Designing a minibinder against an Arachidicoccus histidine kinase region

The target was a signal transduction histidine kinase internal region domain-containing protein from Arachidicoccus sp. B3-10, possibly just one domain of it. The site was a largely helical surface mixing hydrophobic and charged side chains.

Target sequence: MDEDIAGATMIVEIFSDLLRYQLYNPDEMVPIEQEIQCINSYIQLQKLRLSENLDLKVTYDIELKDQKIYTLWFLPLIENAFKYSGGKLYLNMELGKNGNWIEFYIKNSKDSLLELNKFQQGIGLENLRRRLELIYPNKHSLIIHASDVDFKVILKLKYA

Starting binder, 82 residues: SKEIIEEPGKQLRNLFKESFKEIKKIIKELAKMNISEDLKKVERNQLLYMFLQQFELAREFFGPYFDDEIVDKYLNLKKIIN

Predicted complex (target, then binder):
Amino acid sequence: MDEDIAGATMIVEIFSDLLRYQLYNPDEMVPIEQEIQCINSYIQLQKLRLSENLDLKVTYDIELKDQKIYTLWFLPLIENAFKYSGGKLYLNMELGKNGNWIEFYIKNSKDSLLELNKFQQGIGLENLRRRLELIYPNKHSLIIHASDVDFKVILKLKYA
Amino acid sequence: SKEIIEEPGKQLRNLFKESFKEIKKIIKELAKMNISEDLKKVERNQLLYMFLQQFELAREFFGPYFDDEIVDKYLNLKKIIN
Repeated sequence: MDEDIAGATMIVEIFSDLLRYQLYNPDEMVPIEQEIQCINSYIQLQKLRLSENLDLKVTYDIELKDQKIYTLWFLPLIENAFKYSGGKLYLNMELGKNGNWIEFYIKNSKDSLLELNKFQQGIGLENLRRRLELIYPNKHSLIIHASDVDFKVILKLKYA
Repeated sequence: SKEIIEEPGKQLRNLFKESFKEIKKIIKELAKMNISEDLKKVERNQLLYMFLQQFELAREFFGPYFDDEIVDKYLNLKKIIN
């Protein structure tokens, strides 16, 4: 069957799209729909990698339409969540709007032995906090939690 | 089937070889921007974190097609983040 060729070709195309968005991203704000398209492409890759082993829920708030953001805030957190997921695999993601705030939430299952500091190193937490201070001074909130069973990240950005 | 998959594997390897060139170009352009040195560093590092994670994921799909040369490029970029 041609399924192996079609699957492999699709994977290459997804990486091409991800790299194009990431490498040709302007230093200006972009419509959030572009970031969402990038997120969806990445999730498609992970669904191919993990197959039926992942309990995945992704929710986008319809009120996000026409919002602009500086780029590369949500995808790195999503990548990290998939990289450090473990145990009984689940991942829950929500991207929405609350007043003037864009609110991002991601929770991923974890191996009980995996420590919070490894998860934080994976996202480059020092770099992320510094980047938030430089681009969204006094206009952000970042909370990262670990329990015995999951990691949670809550990122809030106040748009202009 | 192995011969059929060879072409996408080569395409992905070539895609990342070109992407290593592009990321180096972007880092050079970022260094020339009229912005603070702190902002240059955090944007560079953010780009590298994401790119390197995507490379690691690509290896899970097509690892046999990524030779020592491209792995060395990955390792060298990883050093820059610090």

All structures and effects on binding were computed, with nothing measured. Each variant was made from the best design so far, the incumbent, and compared with it.

Mutating I to V at position 26, in the binder's first helix, was predicted to be neutral. Isoleucine had rested against target L23, which the shorter valine hardly reached, so this contact seemed dispensable. The starting design remained the incumbent.

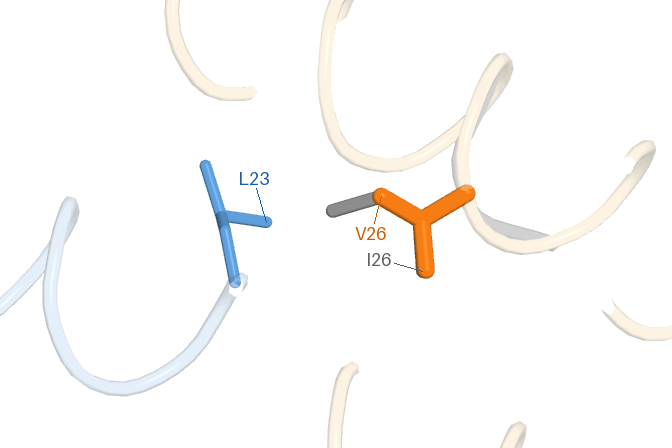
I to V at position 26 beside target L23, with the old side chain gray, the new one orange and target residues blue. In every panel, a dashed line is a polar contact in that particular model; the text counts only contacts that most of the models share.

With L to I at position 47 and A to S at position 58, both in the second helix, the modelled interface held level. Isoleucine largely gave up leucine's contact with target Q22, while serine, still small, stayed against target F15. Neither was kept.

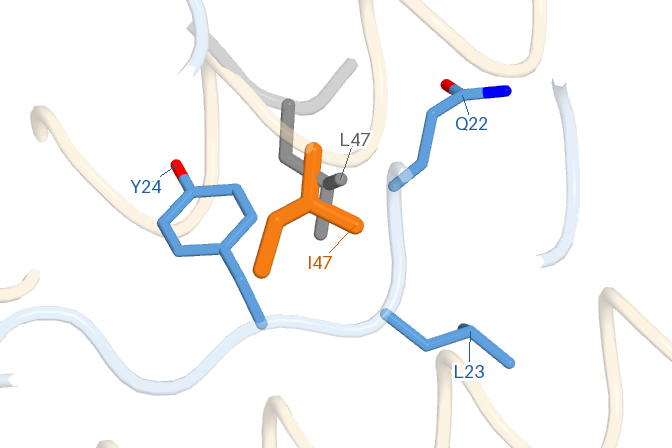
L to I at position 47, with target Q22, L23 and Y24.

D to Q at position 38 with L to Y at position 57 was also computed to be neutral. Glutamine traded a salt bridge to target R130 for contact with target L134. Tyrosine kept most of leucine's neighbours, including target F15, Y42 and L45, and hydrogen-bonded to target Q46 and E79. Gains and losses may have cancelled, and the incumbent stayed.

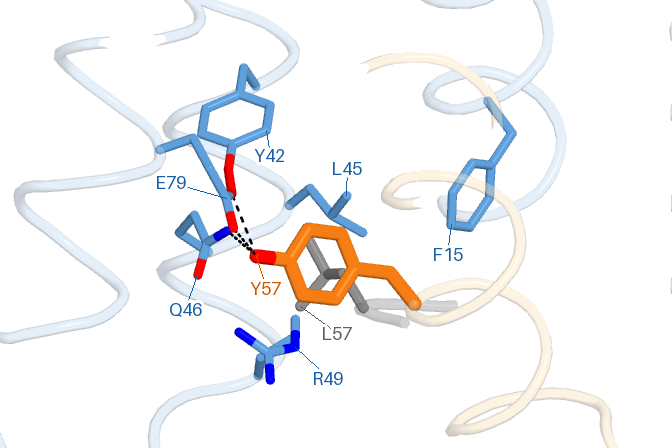
L to Y at position 57, with target F15, Y42, L45, Q46, R49 and E79.

A variant carrying L to F at position 12 and L to G at position 39 was expected to be a weaker binder. Binder L12 had nestled against target V12 and F15, but phenylalanine only grazed V12. Binder L39 had covered target L134 and I135, which glycine, lacking a side chain, could not do. Either hydrophobic loss might explain the result, and both mutations were dropped.

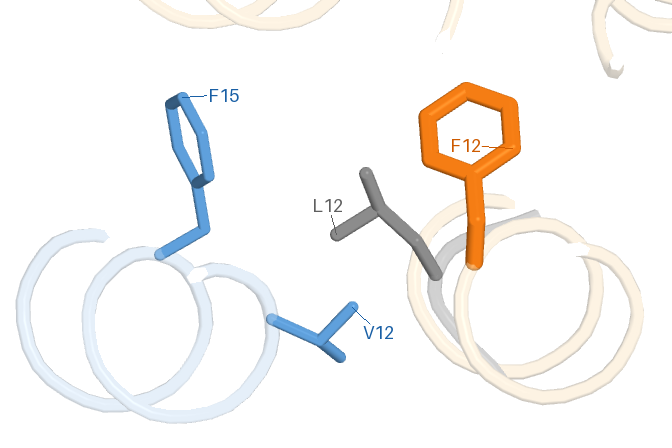
L to F at position 12, with target V12 and F15.

M to N at position 33 and E to W at position 56 together made no appreciable predicted difference. Loop position 33 only brushed target D27 with either residue. Tryptophan lost glutamate's salt bridge to target K83 and found no lasting partner, suggesting that the bridge mattered little. The incumbent stood.

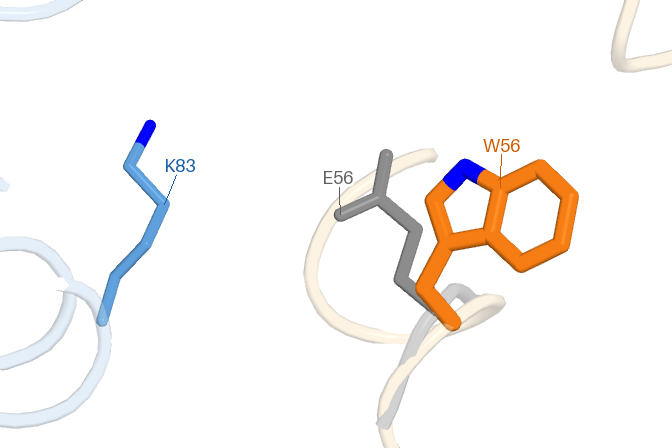
E to W at position 56, with target K83.

M to E at position 50 was predicted to be neutral and was not adopted. Methionine had lain against target Q22, L72, L75 and P76. Glutamate kept these neighbours except L72, but brought its negative charge close to target E79. The contacts did not explain why this was tolerated.

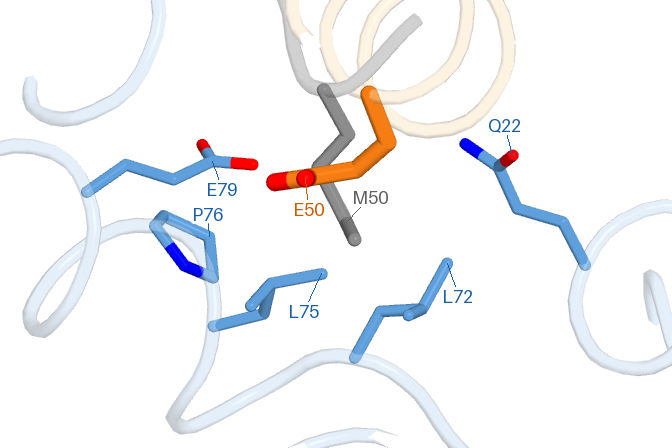
M to E at position 50, with target Q22, L72, L75, P76 and E79.

When M to L at position 50 was paired with Q to G at position 53, the modelled interface improved. Leucine let go of polar target Q22 but retained hydrophobic L72, L75 and P76. Glycine surrendered glutamine's contact with target E79 and its hydrogen bond to the backbone of target G122. Meanwhile, binder Q46 gained a hydrogen bond to the backbone of target L72. Smaller side chains may have let the second helix settle better, though neither mutation could be credited alone. This variant became the incumbent.

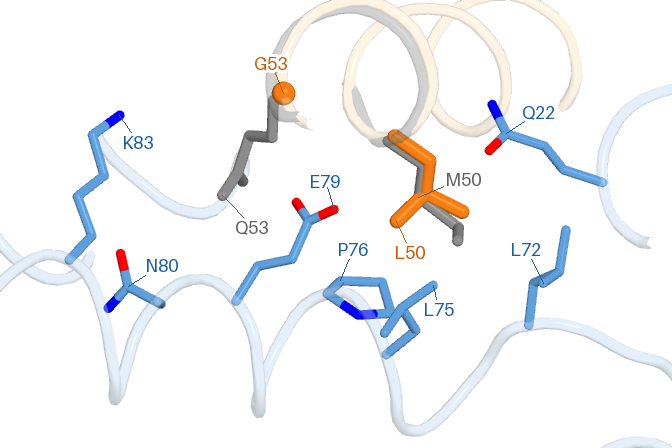
M to L at position 50 and Q to G at position 53, with target Q22, L72, L75, P76, E79, N80 and K83.

I to L at position 70, in the third helix, was computed to be neutral. Neither residue made lasting contact with the target, and isoleucine stayed.

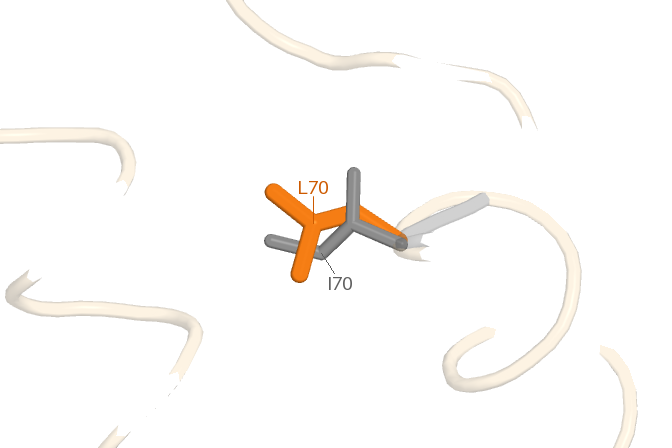
I to L at position 70, with no target residue close enough to be drawn.

P to L at position 8 was predicted to be beneficial. Proline, early in the first helix, had touched only target A8, whereas leucine reached A8, T9 and V12. Binder I5 also met target I5, and binder F62 met target V12. The longer hydrophobic side chain probably filled out this patch, and replacing proline may have steadied the helix. Leucine joined L50 and G53 in the new incumbent.

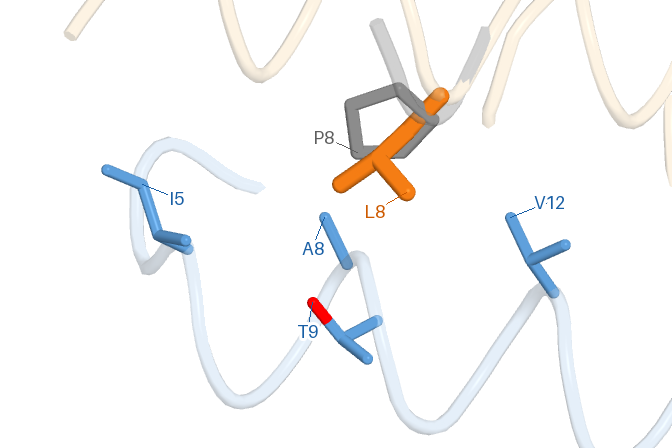
P to L at position 8, with target I5, A8, T9 and V12.

After G to S at position 53, the modelled interface was essentially unchanged. Serine offered a hydrogen bond to target E79 where glycine had no stable contact, but such a bond may merely replace one to water. Glycine was retained.

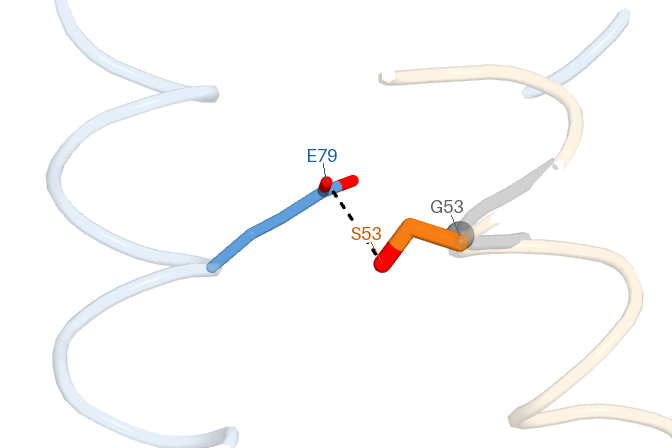
G to S at position 53, with target E79.

Q to N at position 46 was expected to bind about as well as the incumbent and was set aside. The shorter amide still leaned on target R131 but lost hydrogen bonds to that arginine and to the backbone of target L72. Neither appeared essential.

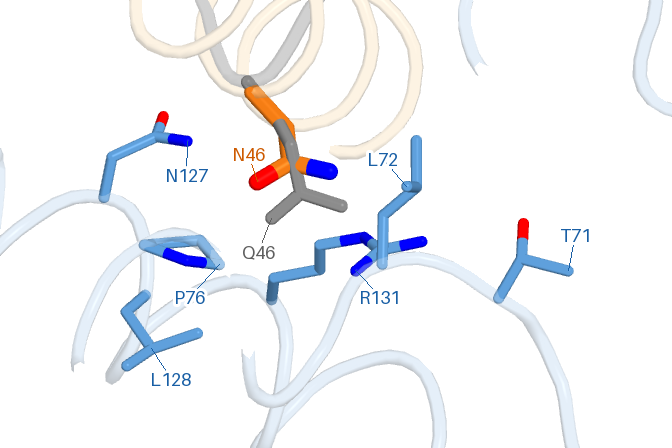
Q to N at position 46, with target T71, L72, P76, N127, L128 and R131.

L to I at position 52 with Q to D at position 54 was computed to be neutral. Position 52 stayed clear of the target. Binder Q54 had touched target Y42 and hydrogen-bonded to E79, while aspartate instead touched target L19 and bonded to Q22. This looked like an even exchange, and neither mutation was kept.

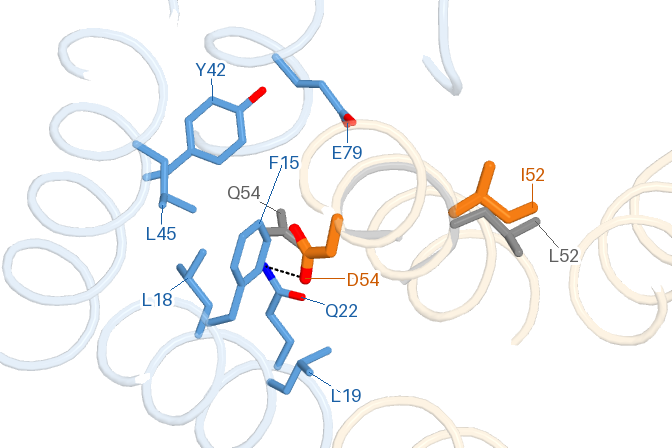
Q to D at position 54 and L to I at position 52, with target F15, L18, L19, Q22, Y42, L45 and E79.

Reversing a charge, K to E at position 41, was predicted to be neutral. Lysine had skimmed target N127, and glutamate formed a salt bridge with target R130. Binder D38 already paired with that arginine, perhaps leaving little to gain. The incumbent remained.

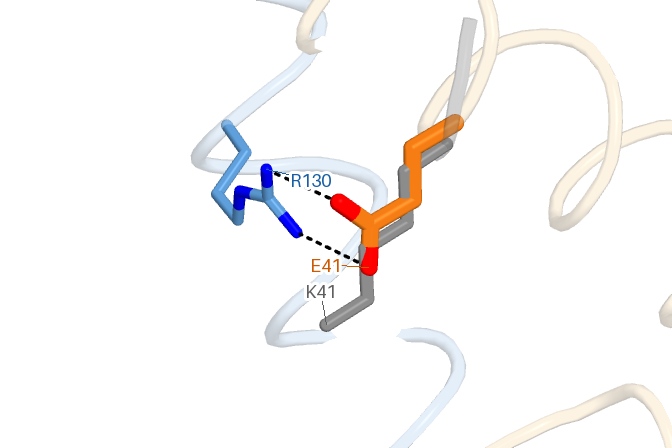
K to E at position 41, with target R130.

I to A at position 23 combined with Q to N at position 46 was computed to be unfavorable. Alanine nearly lost isoleucine's contact with target L23. Asparagine lost the hydrogen bond to target R131, though here it kept the one to the target L72 backbone. Since asparagine alone had been neutral, the shrunken hydrophobic side chain at position 23 was the likelier cause. The variant was discarded.

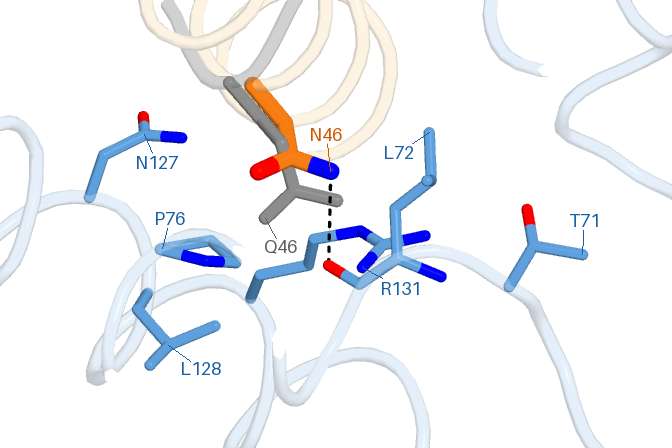
Q to N at position 46, with target T71, L72, P76, N127, L128 and R131.

With E to S at position 60 and F to A at position 62, the modelled interface deteriorated. Serine still touched target R49 but could not form glutamate's salt bridge. Alanine abandoned target A8, I11 and V12, which phenylalanine had covered, and binder L8 slipped off target T9 and V12. The hydrophobic patch appeared disrupted, although the lost charge could also have contributed. Both mutations were rejected.

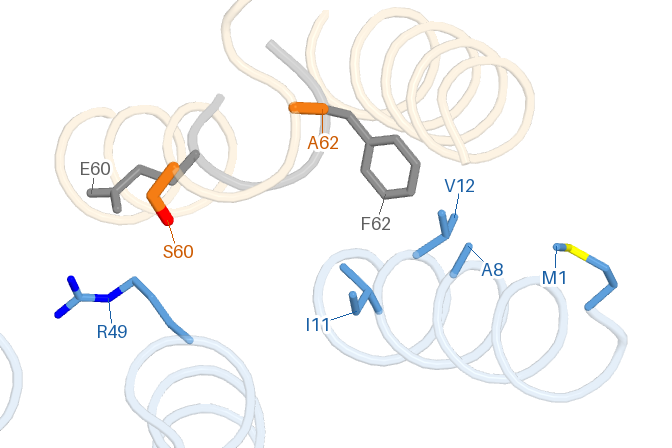
F to A at position 62 and E to S at position 60, with target M1, A8, I11, V12 and R49.

F to L at position 16 was predicted to be deleterious. The aromatic ring had lain against target F15 and L19, whereas leucine scarcely reached L19. Binder L12 also lost target V12, and binder E60 lost its bridge to target R49. Hydrophobicity without the ring's size and shape seemed insufficient, so phenylalanine stayed.

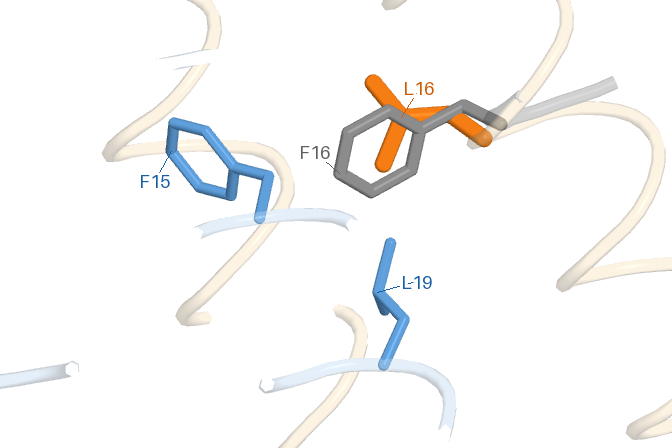
F to L at position 16, with target F15 and L19.

L to Q at position 57 left the modelled interface about where it was. Glutamine kept target F15, lost target Y42 and L45, and hydrogen-bonded to target Q46. Like tyrosine earlier, it suggested that this partly polar pocket accepted different chemistries. Leucine was retained.

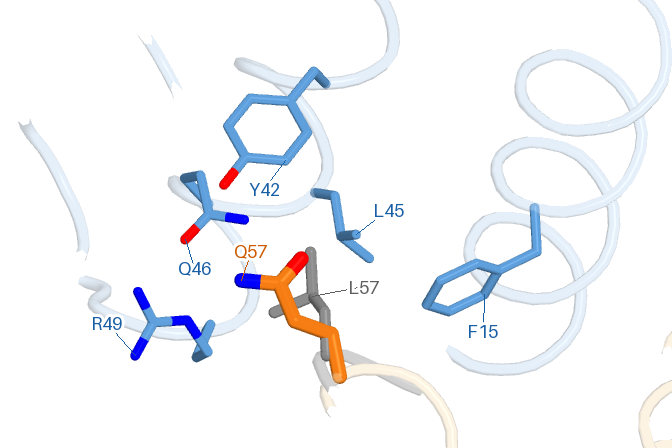
L to Q at position 57, with target F15, Y42, L45, Q46 and R49.

L to V at position 50 was computed to be neutral, leaving the incumbent in place. Valine preserved the contacts with target L72, L75 and P76 and added Q22, so a smaller side chain apparently sufficed.

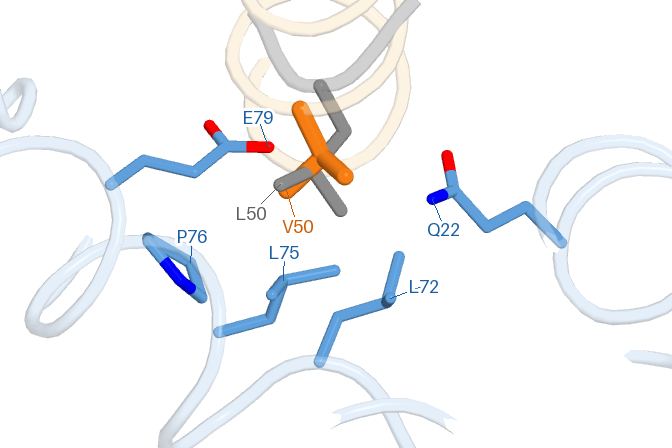
L to V at position 50, with target Q22, L72, L75, P76 and E79.

The best design overall carried P to L at position 8, M to L at position 50 and Q to G at position 53. Its interface was confidently predicted, and it was expected to be a stronger binder than the start.

Final sequence: SKEIIEELGKQLRNLFKESFKEIKKIIKELAKMNISEDLKKVERNQLLYLFLGQFELAREFFGPYFDDEIVDKYLNLKKIIN

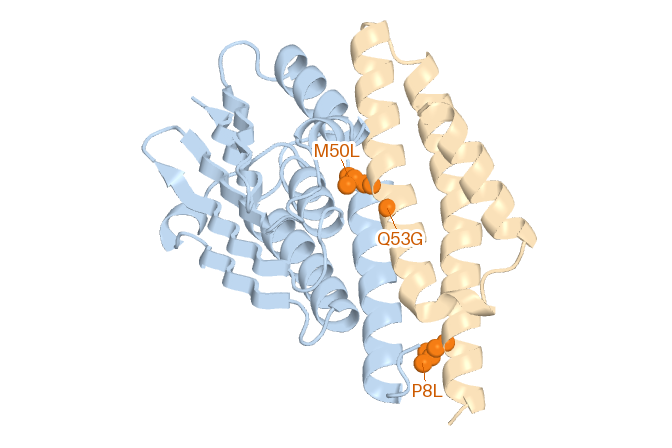
The final complex, with the target pale blue, the binder pale orange and side chains that differ from the start as orange spheres.

What the predictions favored for this target was close hydrophobic cover along the helix bearing target A8, V12, F15, L19 and L23. The clearest preferences on the binder were leucine over proline at position 8 and phenylalanine over leucine at 16, followed by isoleucine over alanine at 23. Paired mutations also argued for keeping L12 and F62 on that helix, L39 against target L134 and I135, and E60 near target R49, without separating their contributions. Binder L15, F51 and F61 added further hydrophobic contacts but were never varied.

Leucine at binder position 50 with glycine at 53 was favored as a pair, with valine or serine, respectively, also tolerated. Position 57 was permissive, and extra hydrogen bonds or salt bridges brought no clear predicted gain. The main thing to avoid appeared to be shrinking or reshaping the well-fitted hydrophobic side chains at binder positions 12, 16, 23, 39 and 62.